The target was small ribosomal subunit protein uS10 from a bacterium of the Parcubacteria group.

Target sequence: MAKETKSQKKKQDEKSKSDYTPRIRIKIKSYDYRVIDETLKEIISAVSRSGAKVVGPIFLPTVKRKYTVLRSSFVHKNSQDQFEKRIHNRLVDIMDFNHQTLEILRSLNLPAGVDVEIKM

The binder was a nanobody (VHH), with this starting sequence: QVQLQESGGGLVQAGGSLRLSCAASERLFNFAAMGWFRQGPGKEREFAAAISMIFPRTYYADSVKGRFTISRDNDKNTVYLQMNSLKPDDTAVYYCAATLEAGSRLYSKADEYDYWGQGTQVTVSS

In silico complex, binder last:
């Protein structure tokens, strides 16, 4: 994946803005898929009441983090335990939003354990 | 083009309080986050506080926690920084900053903010 500087991304977004309908892009991350899915349901329900259009959710690839815990000396390398943590990712676009949509989002608090990235 | 305008700076005695304001020139422009950075004499610009504009969460540098409070006006792209129990070390030019993209680990990084004000001077005398 090519790494794009924030200033280049902003220039592209600004040029697109002159001809493009605004959107709010929300990426939600969590180790707990139940929390992330409940959070998505709450966001979609709240936003839909304002008449905005919800595109998604898109289930992005799960990020896995692996680590090894040694149980014994190096002689028993084959007895190593491996543990895995999964970071779940979801993407939602909110289109055709209005003032009421923004008020809802400004008042909506997300639970602990959820990490969000927002692009407006 | 959107511009940010800070106000509320000035001279105050140690232990005193000031409230800084920052407003966007276009009141309906939607930022994902706004924040405050400061630059003291001979120092690099450092993070002070930030707030997400939707899904509200606040972030503070350790040096200001408990003394500074960031807040926003829900109807405007305006943020405030209430500064209490001011110390001479808080003397700096305070810059308002804003961004269209915000993540939880990015709020403290100046490079993630593309919109900046001209700054307002805060001077705390002993």
């Amino acid at each position: 994946m090519a790494k794009e500087t924030k200033s280049q991304k902003k220039k592209q977004d600004e040029k697109s803005k002159s001809d493009y309908t605004p959107r709010i892009r929300i990426k939600i991350k969590s180790y707990d898929y139940r929390v992330i899915d409940e959070t998505l349901k709450e966001i979609i329900s709240a936003v839909s009441r304002s008449g905005a259009k919800v595109v998604g959710p898109i289930f992005l690839p799960t990020v896995k983090r692996k680590y090894t815990v040694l149980r014994s000396s190096f002689v028993h390398k084959n007895s190593q335990d491996q543990f895995e943590k999964r970071i779940h990712n979801r993407l939602v676009d909110i289109m055709d939003f209005n003032h009421q949509t923004l008020e809802i989002l400004r008042s909506l608090n997300l639970p602990a354990g959820v990490d969000v990235e927002i692009k407006m | 083009q959107v511009q940010l305008q800070e106000s509320g700076g000035g001279l105050v005695q140690a232990g005193g309080s000031l409230r800084l304001s920052c407003a966007a020139s276009e009141r309906l422009f939607n930022f994902a986050a706004m924040g405050w950075f400061r630059q003291g004499p001979g120092k690099e610009r450092e993070f002070a506080a930030a707030i997400s504009m939707i899904f509200p969460r606040t972030y503070y540098a350790d040096s200001v926690k408990g003394r500074f409070t960031i807040s926003r006006d829900n109807d405007k792209n305006t943020v405030y920084l209430q500064m209490n129990s001011l110390k001479p070390d808080d003397t700096a030019v305070y810059y308002c900053a804003a961004t269209l993209e915000a993540g939880s680990r990015l709020y403290s990084k100046a490079d993630e903010y593309d919109y900046w004000g001209q700054g307002t001077q805060v001077t705390v005398s002993s």

The site on the target comprised a hydrophobic patch around Ile26, Leu105, Leu110 and Ile118, a helix bearing Arg106, and the C-terminal strand leading to Met120. Nothing was measured: all structures and outcomes came from a structure prediction model.

Numbering is sequential along each chain and follows no antibody scheme. Residues belong to the binder unless assigned to the target. Each variant was built on, and compared with, the best design so far, called the incumbent.

## Variant 1: positions 100 and 108

With asparagine in place of Leu100 and threonine in place of Ser108, both in CDR3, the variant came out far behind in the prediction. Leu100 had made a backbone-to-backbone hydrogen bond with target Met120, while Ser108 had no stable contact. The model could not place the variant reliably, so the cause stayed unclear.

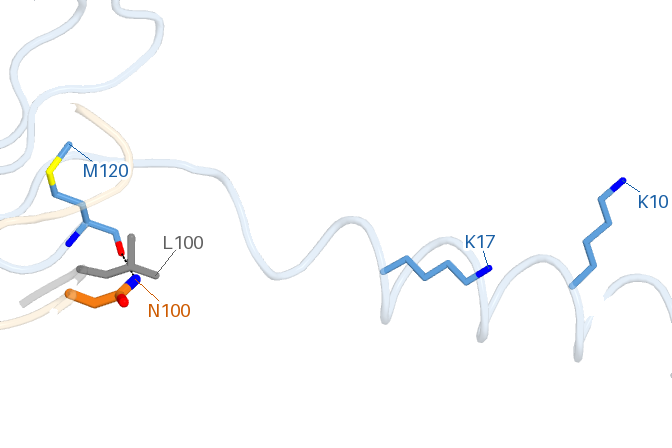
Asparagine (new, orange) in place of Leu100 (old, gray), with target Lys10, Lys17 and Met120 (blue). Each close-up shows one of several predicted models, with close polar atoms joined by dashes; the discussion ignores those that don't recur across predictions.

## Variant 2: positions 100 and 112

Tryptophan in place of Leu100 and tyrosine in place of Glu112 left this CDR3 variant behind the starting design. Tryptophan kept the bond to target Met120, which needs no side chain, and position 112 stayed off the interface. The loss of the salt bridge between neighbouring Glu101 and target Lys119 may explain the setback.

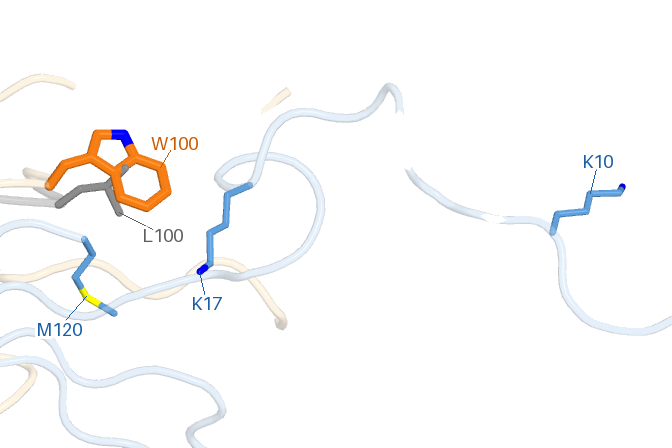
Tryptophan in place of Leu100, with target Lys10, Lys17 and Met120.

## Variant 3: positions 31 and 99

Glutamate in place of Phe31 in CDR1, with tyrosine in place of Thr99 in CDR3, came out far behind. Phe31 had only grazed target Met120 and Thr99 had made no lasting contact, yet no dependable binding mode emerged. The added charge or bulk may have disturbed the loops themselves.

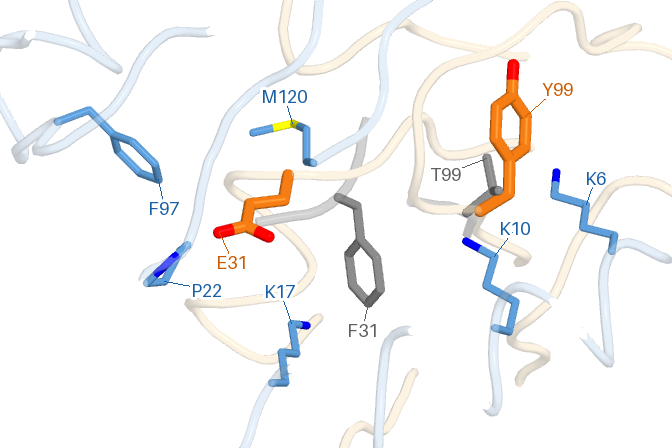
Glutamate in place of Phe31 and tyrosine in place of Thr99, overlaid on the earlier pose, with target Pro22, Phe97 and Met120.

## Variant 4: positions 99, 100 and 112

CDR3 received serine in place of Thr99, arginine in place of Leu100 and lysine in place of Glu112. The variant came out ahead in the prediction and became the incumbent. Arg100 kept the backbone bond to target Met120, and the other two still had no steady partner.

Elsewhere, the backbone of Met53 gained a hydrogen bond to target Arg106 as that of Asn74 lost one. Asn30 left target Met120, and Asp75 no longer lay near the like-charged target Glu103. Any benefit was probably indirect and could not be assigned to one change.

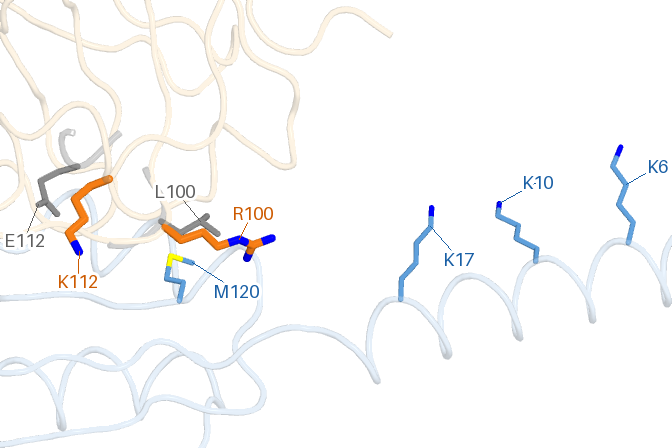
Arginine in place of Leu100 and lysine in place of Glu112, with target Lys6, Lys10, Lys17 and Met120.

## Variant 5: positions 54 and 102

Glutamine in place of Ile54 in CDR2 and valine in place of Ala102 in CDR3 put the design far behind. Both original residues had rested against target Ile118, and their backbones had bonded to target Arg106 and Ile118, respectively. The variant's placement was uncertain. A polar amide may have suited this oily surface poorly, or branched valine may have crowded the strand.

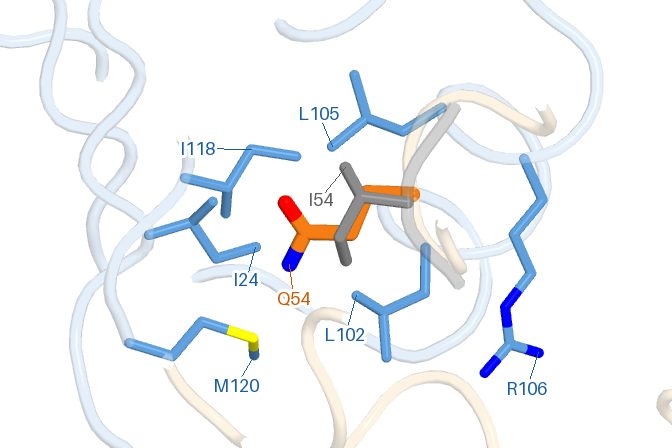
Glutamine in place of Ile54, overlaid on the earlier pose, with target Leu105, Arg106 and Ile118.

## Variant 6: positions 31, 100 and 101

This variant carried valine in place of Phe31, isoleucine in place of Arg100 and arginine in place of Glu101, and it came out behind. All three positions kept their contacts, but Asn30 lost its packing against target Leu102 and its hydrogen bond to target Arg106. Arg101 also set a positive charge beside target Lys119, a plausible further cost.

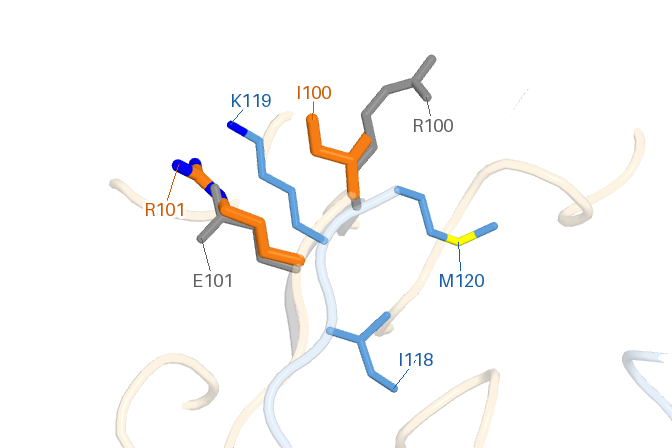
Isoleucine in place of Arg100 and arginine in place of Glu101, with target Ile118, Lys119 and Met120.

## Variant 7: positions 55 and 101

Leucine in place of Phe55 in CDR2, with glutamine in place of Glu101, came out ahead, and both changes were carried forward. The smaller leucine no longer reached target Ile43 or Leu108 but still nestled among target Ile26, Leu105, Leu110, Val116 and Ile118. Gln101 only brushed target Lys119, where glutamate had packed.

Although Ile54 lost contact with target Leu105, Pro56 now lay against target Leu110 and Arg57 hydrogen-bonded to that residue's backbone. Leucine may have let the loop settle more snugly, though its effect was not isolated.

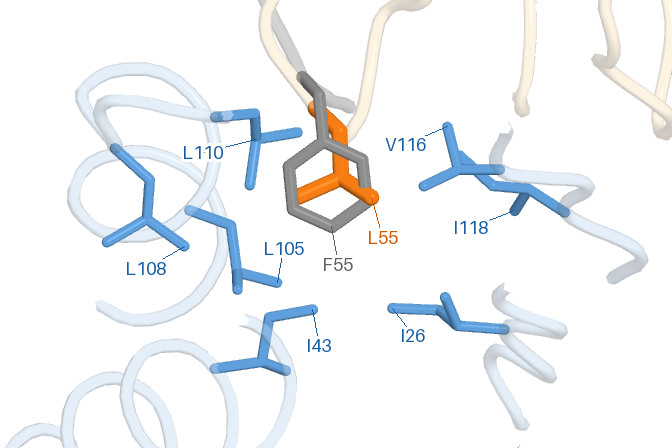
Leucine in place of Phe55, with target Ile26, Ile43, Leu105, Leu108, Leu110, Val116 and Ile118.

## Variant 8: positions 55 and 57

With arginine in place of Leu55 and asparagine in place of Arg57, the design fell behind in the prediction. Arg55 left the hydrophobic patch for target Ser107 and Asn109, probably because burying a charge is costly. Arg57 had hydrogen-bonded to the backbone of target Leu110, Pro111 and Val114, whereas the shorter asparagine bonded to that of target Arg106. The nanobody shifted, and Asn30 and Ala32 lost contacts.

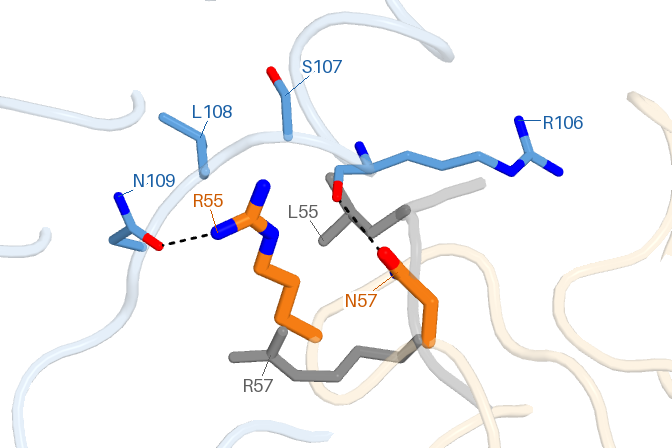
Arginine in place of Leu55 and asparagine in place of Arg57, the old binder overlaid on the new pose, with target Arg106 to Asn109.

## Variant 9: positions 53, 56 and 102

The changes were glutamate in place of Met53, alanine in place of Pro56 and leucine in place of Ala102. Together they came out far behind, and the model found no convincing placement. In CDR2, the Met53 backbone had bonded to target Arg106, and Pro56 had leaned on target Arg106, Leu108 and Leu110. Losing proline's rigidity could have mattered, as could the extra bulk where Ala102 had met target Ile118.

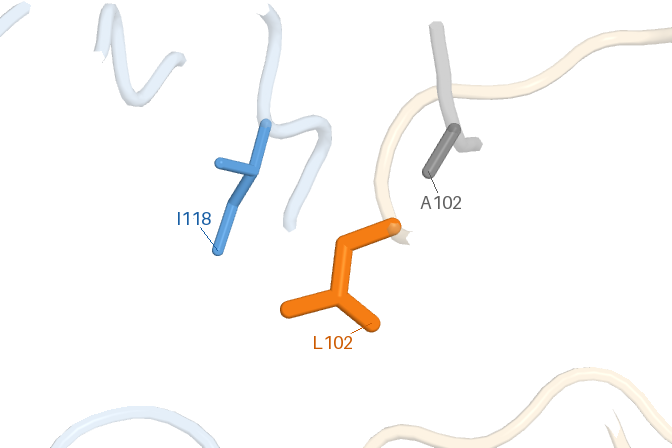
Leucine in place of Ala102, with target Ile118.

## Variant 10: positions 31 and 104

Methionine in place of Phe31 and valine in place of Ser104 in CDR3 came out about level with the incumbent, which was retained. Methionine, like phenylalanine, only skimmed target Met120. Valine, lacking a hydroxyl, gave up serine's hydrogen bond to target Asp115, and Arg57 lost its bond to target Leu110. Neither bond appeared essential.

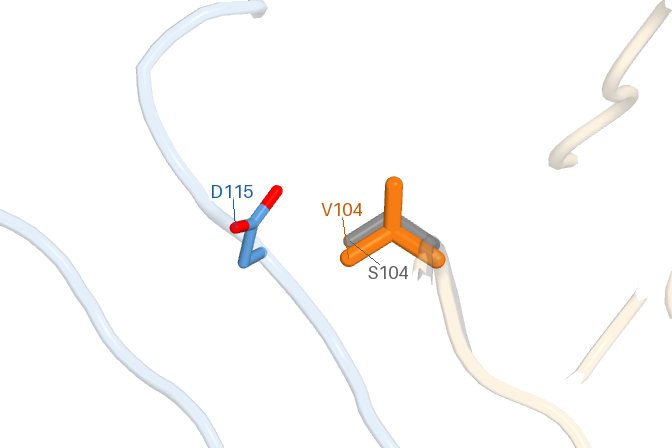
Valine in place of Ser104, with target Asp115.

## Variant 11: positions 55, 57 and 100

Arginine in place of Leu55, asparagine in place of Arg57 and serine in place of Arg100 left the variant behind. Ser100 preserved the backbone bond to target Met120, but the packing and hydrogen bonds at 55 and 57 dwindled to glancing contacts. The binder moved, bringing Met53 against target Leu105, Ile118 and Met120, apparently without making up the loss.

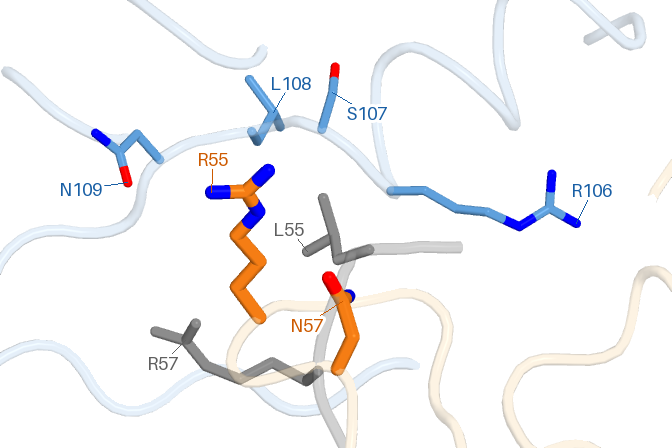
Arginine in place of Leu55 and asparagine in place of Arg57, the old binder overlaid on the new pose, with target Arg106 to Asn109.

## Variant 12: positions 54 and 104

With valine in place of Ile54 and arginine in place of Ser104, the variant came out ahead and took over as incumbent. Valine, one carbon smaller, lost target Ile24 and Met120 but kept its packing against target Ile118 and its backbone bond to target Arg106. Arg57 again lost its bond to target Leu110.

Arg104 only grazed target Asp115, to which serine had bonded, but the binder's neighbouring Arg105 gained a salt bridge with that aspartate. This pairing may have outweighed the losses.

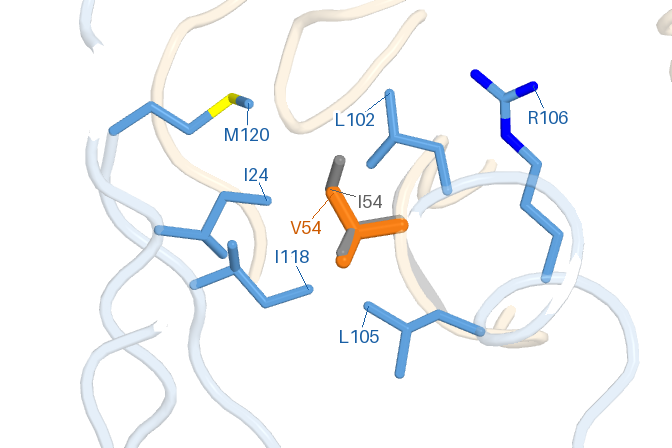
Valine in place of Ile54, with target Ile24, Arg106, Ile118 and Met120.

## Variant 13: positions 54 and 57

Isoleucine in place of Val54, with serine in place of Arg57, came out behind in the prediction. Isoleucine regained target Ile24 and Met120. Serine, however, kept neither arginine's packing against target Leu110 nor its bonds to the backbone of target Pro111 and Val114, and its short reach seemed the likelier cause. Phe29 also lost a backbone hydrogen bond to target Arg106.

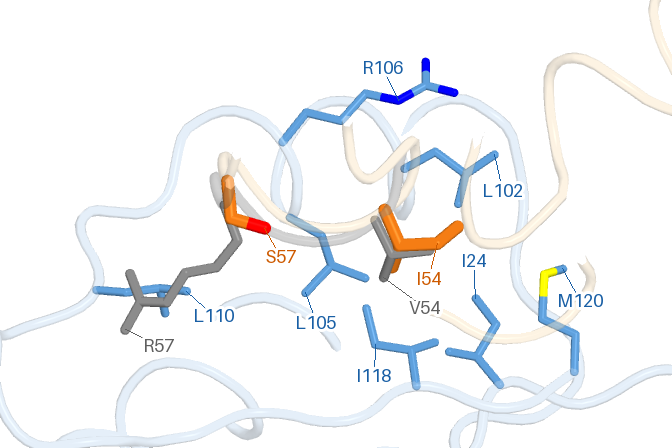
Isoleucine in place of Val54 and serine in place of Arg57, with target Ile24, Arg106, Leu110, Ile118 and Met120.

## Variant 14: positions 53 and 57

Glutamine in place of Met53 and serine in place of Arg57 sent the design far behind. Ser57 again found no stable partner, and position 53 lost its backbone bond to target Arg106. The nanobody changed position, and Phe29 and Asn30 lost their bonds to that same arginine, suggesting that both sides of the patch had lost their anchors.

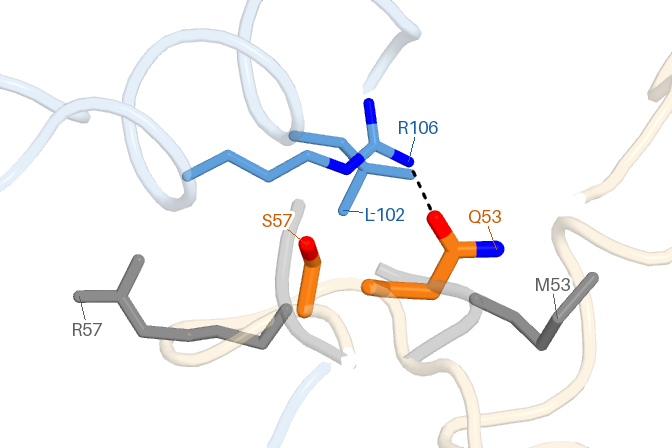
Glutamine in place of Met53 and serine in place of Arg57, the old binder overlaid on the new pose, with target Leu102 and Arg106.

## Variant 15: positions 55, 100 and 104

This variant combined phenylalanine in place of Leu55, asparagine in place of Arg100 and serine in place of Arg104. It came out far behind. Phe55 reached target Ile43, Asn100 added a hydrogen bond to target Met120, and Ser104 bonded to target Asp115.

Against these gains, Phe29 lost its packing with target Arg106, Pro56 its packing with target Leu110, and Arg57 its bond to target Pro111. The larger ring may have displaced its neighbours, although Asn100, also present in variant 1, could have contributed.

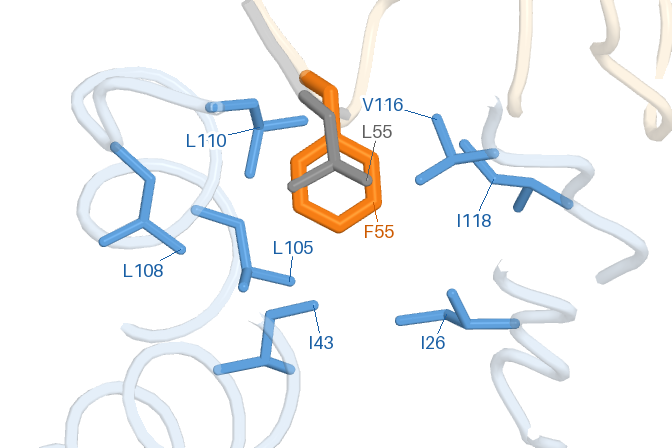
Phenylalanine in place of Leu55, with target Ile26, Ile43, Leu105, Leu110, Val116 and Ile118.

## The resulting design

Variant 12 was the best overall, far ahead of the start and with a confidently predicted interface. Its changed residues were Val54, Leu55, Ser99, Arg100, Gln101, Arg104 and Lys112.

Final sequence: QVQLQESGGGLVQAGGSLRLSCAASERLFNFAAMGWFRQGPGKEREFAAAISMVLPRTYYADSVKGRFTISRDNDKNTVYLQMNSLKPDDTAVYYCAASRQAGRRLYSKADKYDYWGQGTQVTVSS

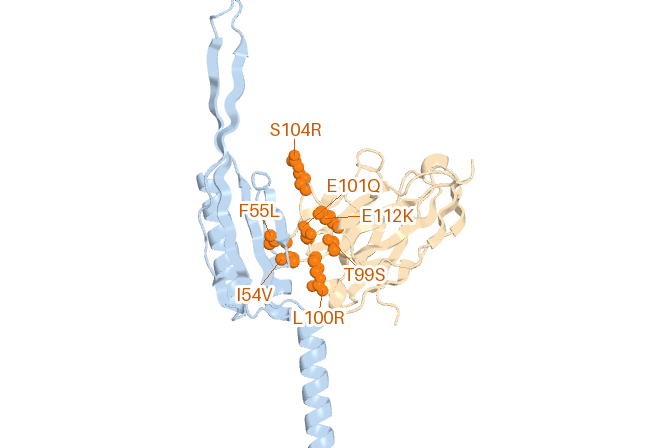
The final complex, with the target pale blue, the binder pale orange and side chains differing from the start as orange spheres.

The predictions favored an interface centred on CDR2: compact hydrophobic side chains at 54 and 55, proline at 56, and a long hydrogen-bond donor, arginine, at 57 to reach the target's loop backbone. Phe29, Asn30 and the backbone at 53 and 54 held target Arg106. Along the target's C-terminal strand, the predictions favored backbone bonds from positions 100 and 102, a small alanine at 102, and a positive Arg105 opposite target Asp115.

Designs fared worse with polar or charged residues at 53 to 55, short side chains at 57, added bulk at 102 or asparagine at 100. Because changes always came in groups, each preference remained an inference. Overall, the predictions favored keeping neighbouring anchors seated over adding contacts at any one position.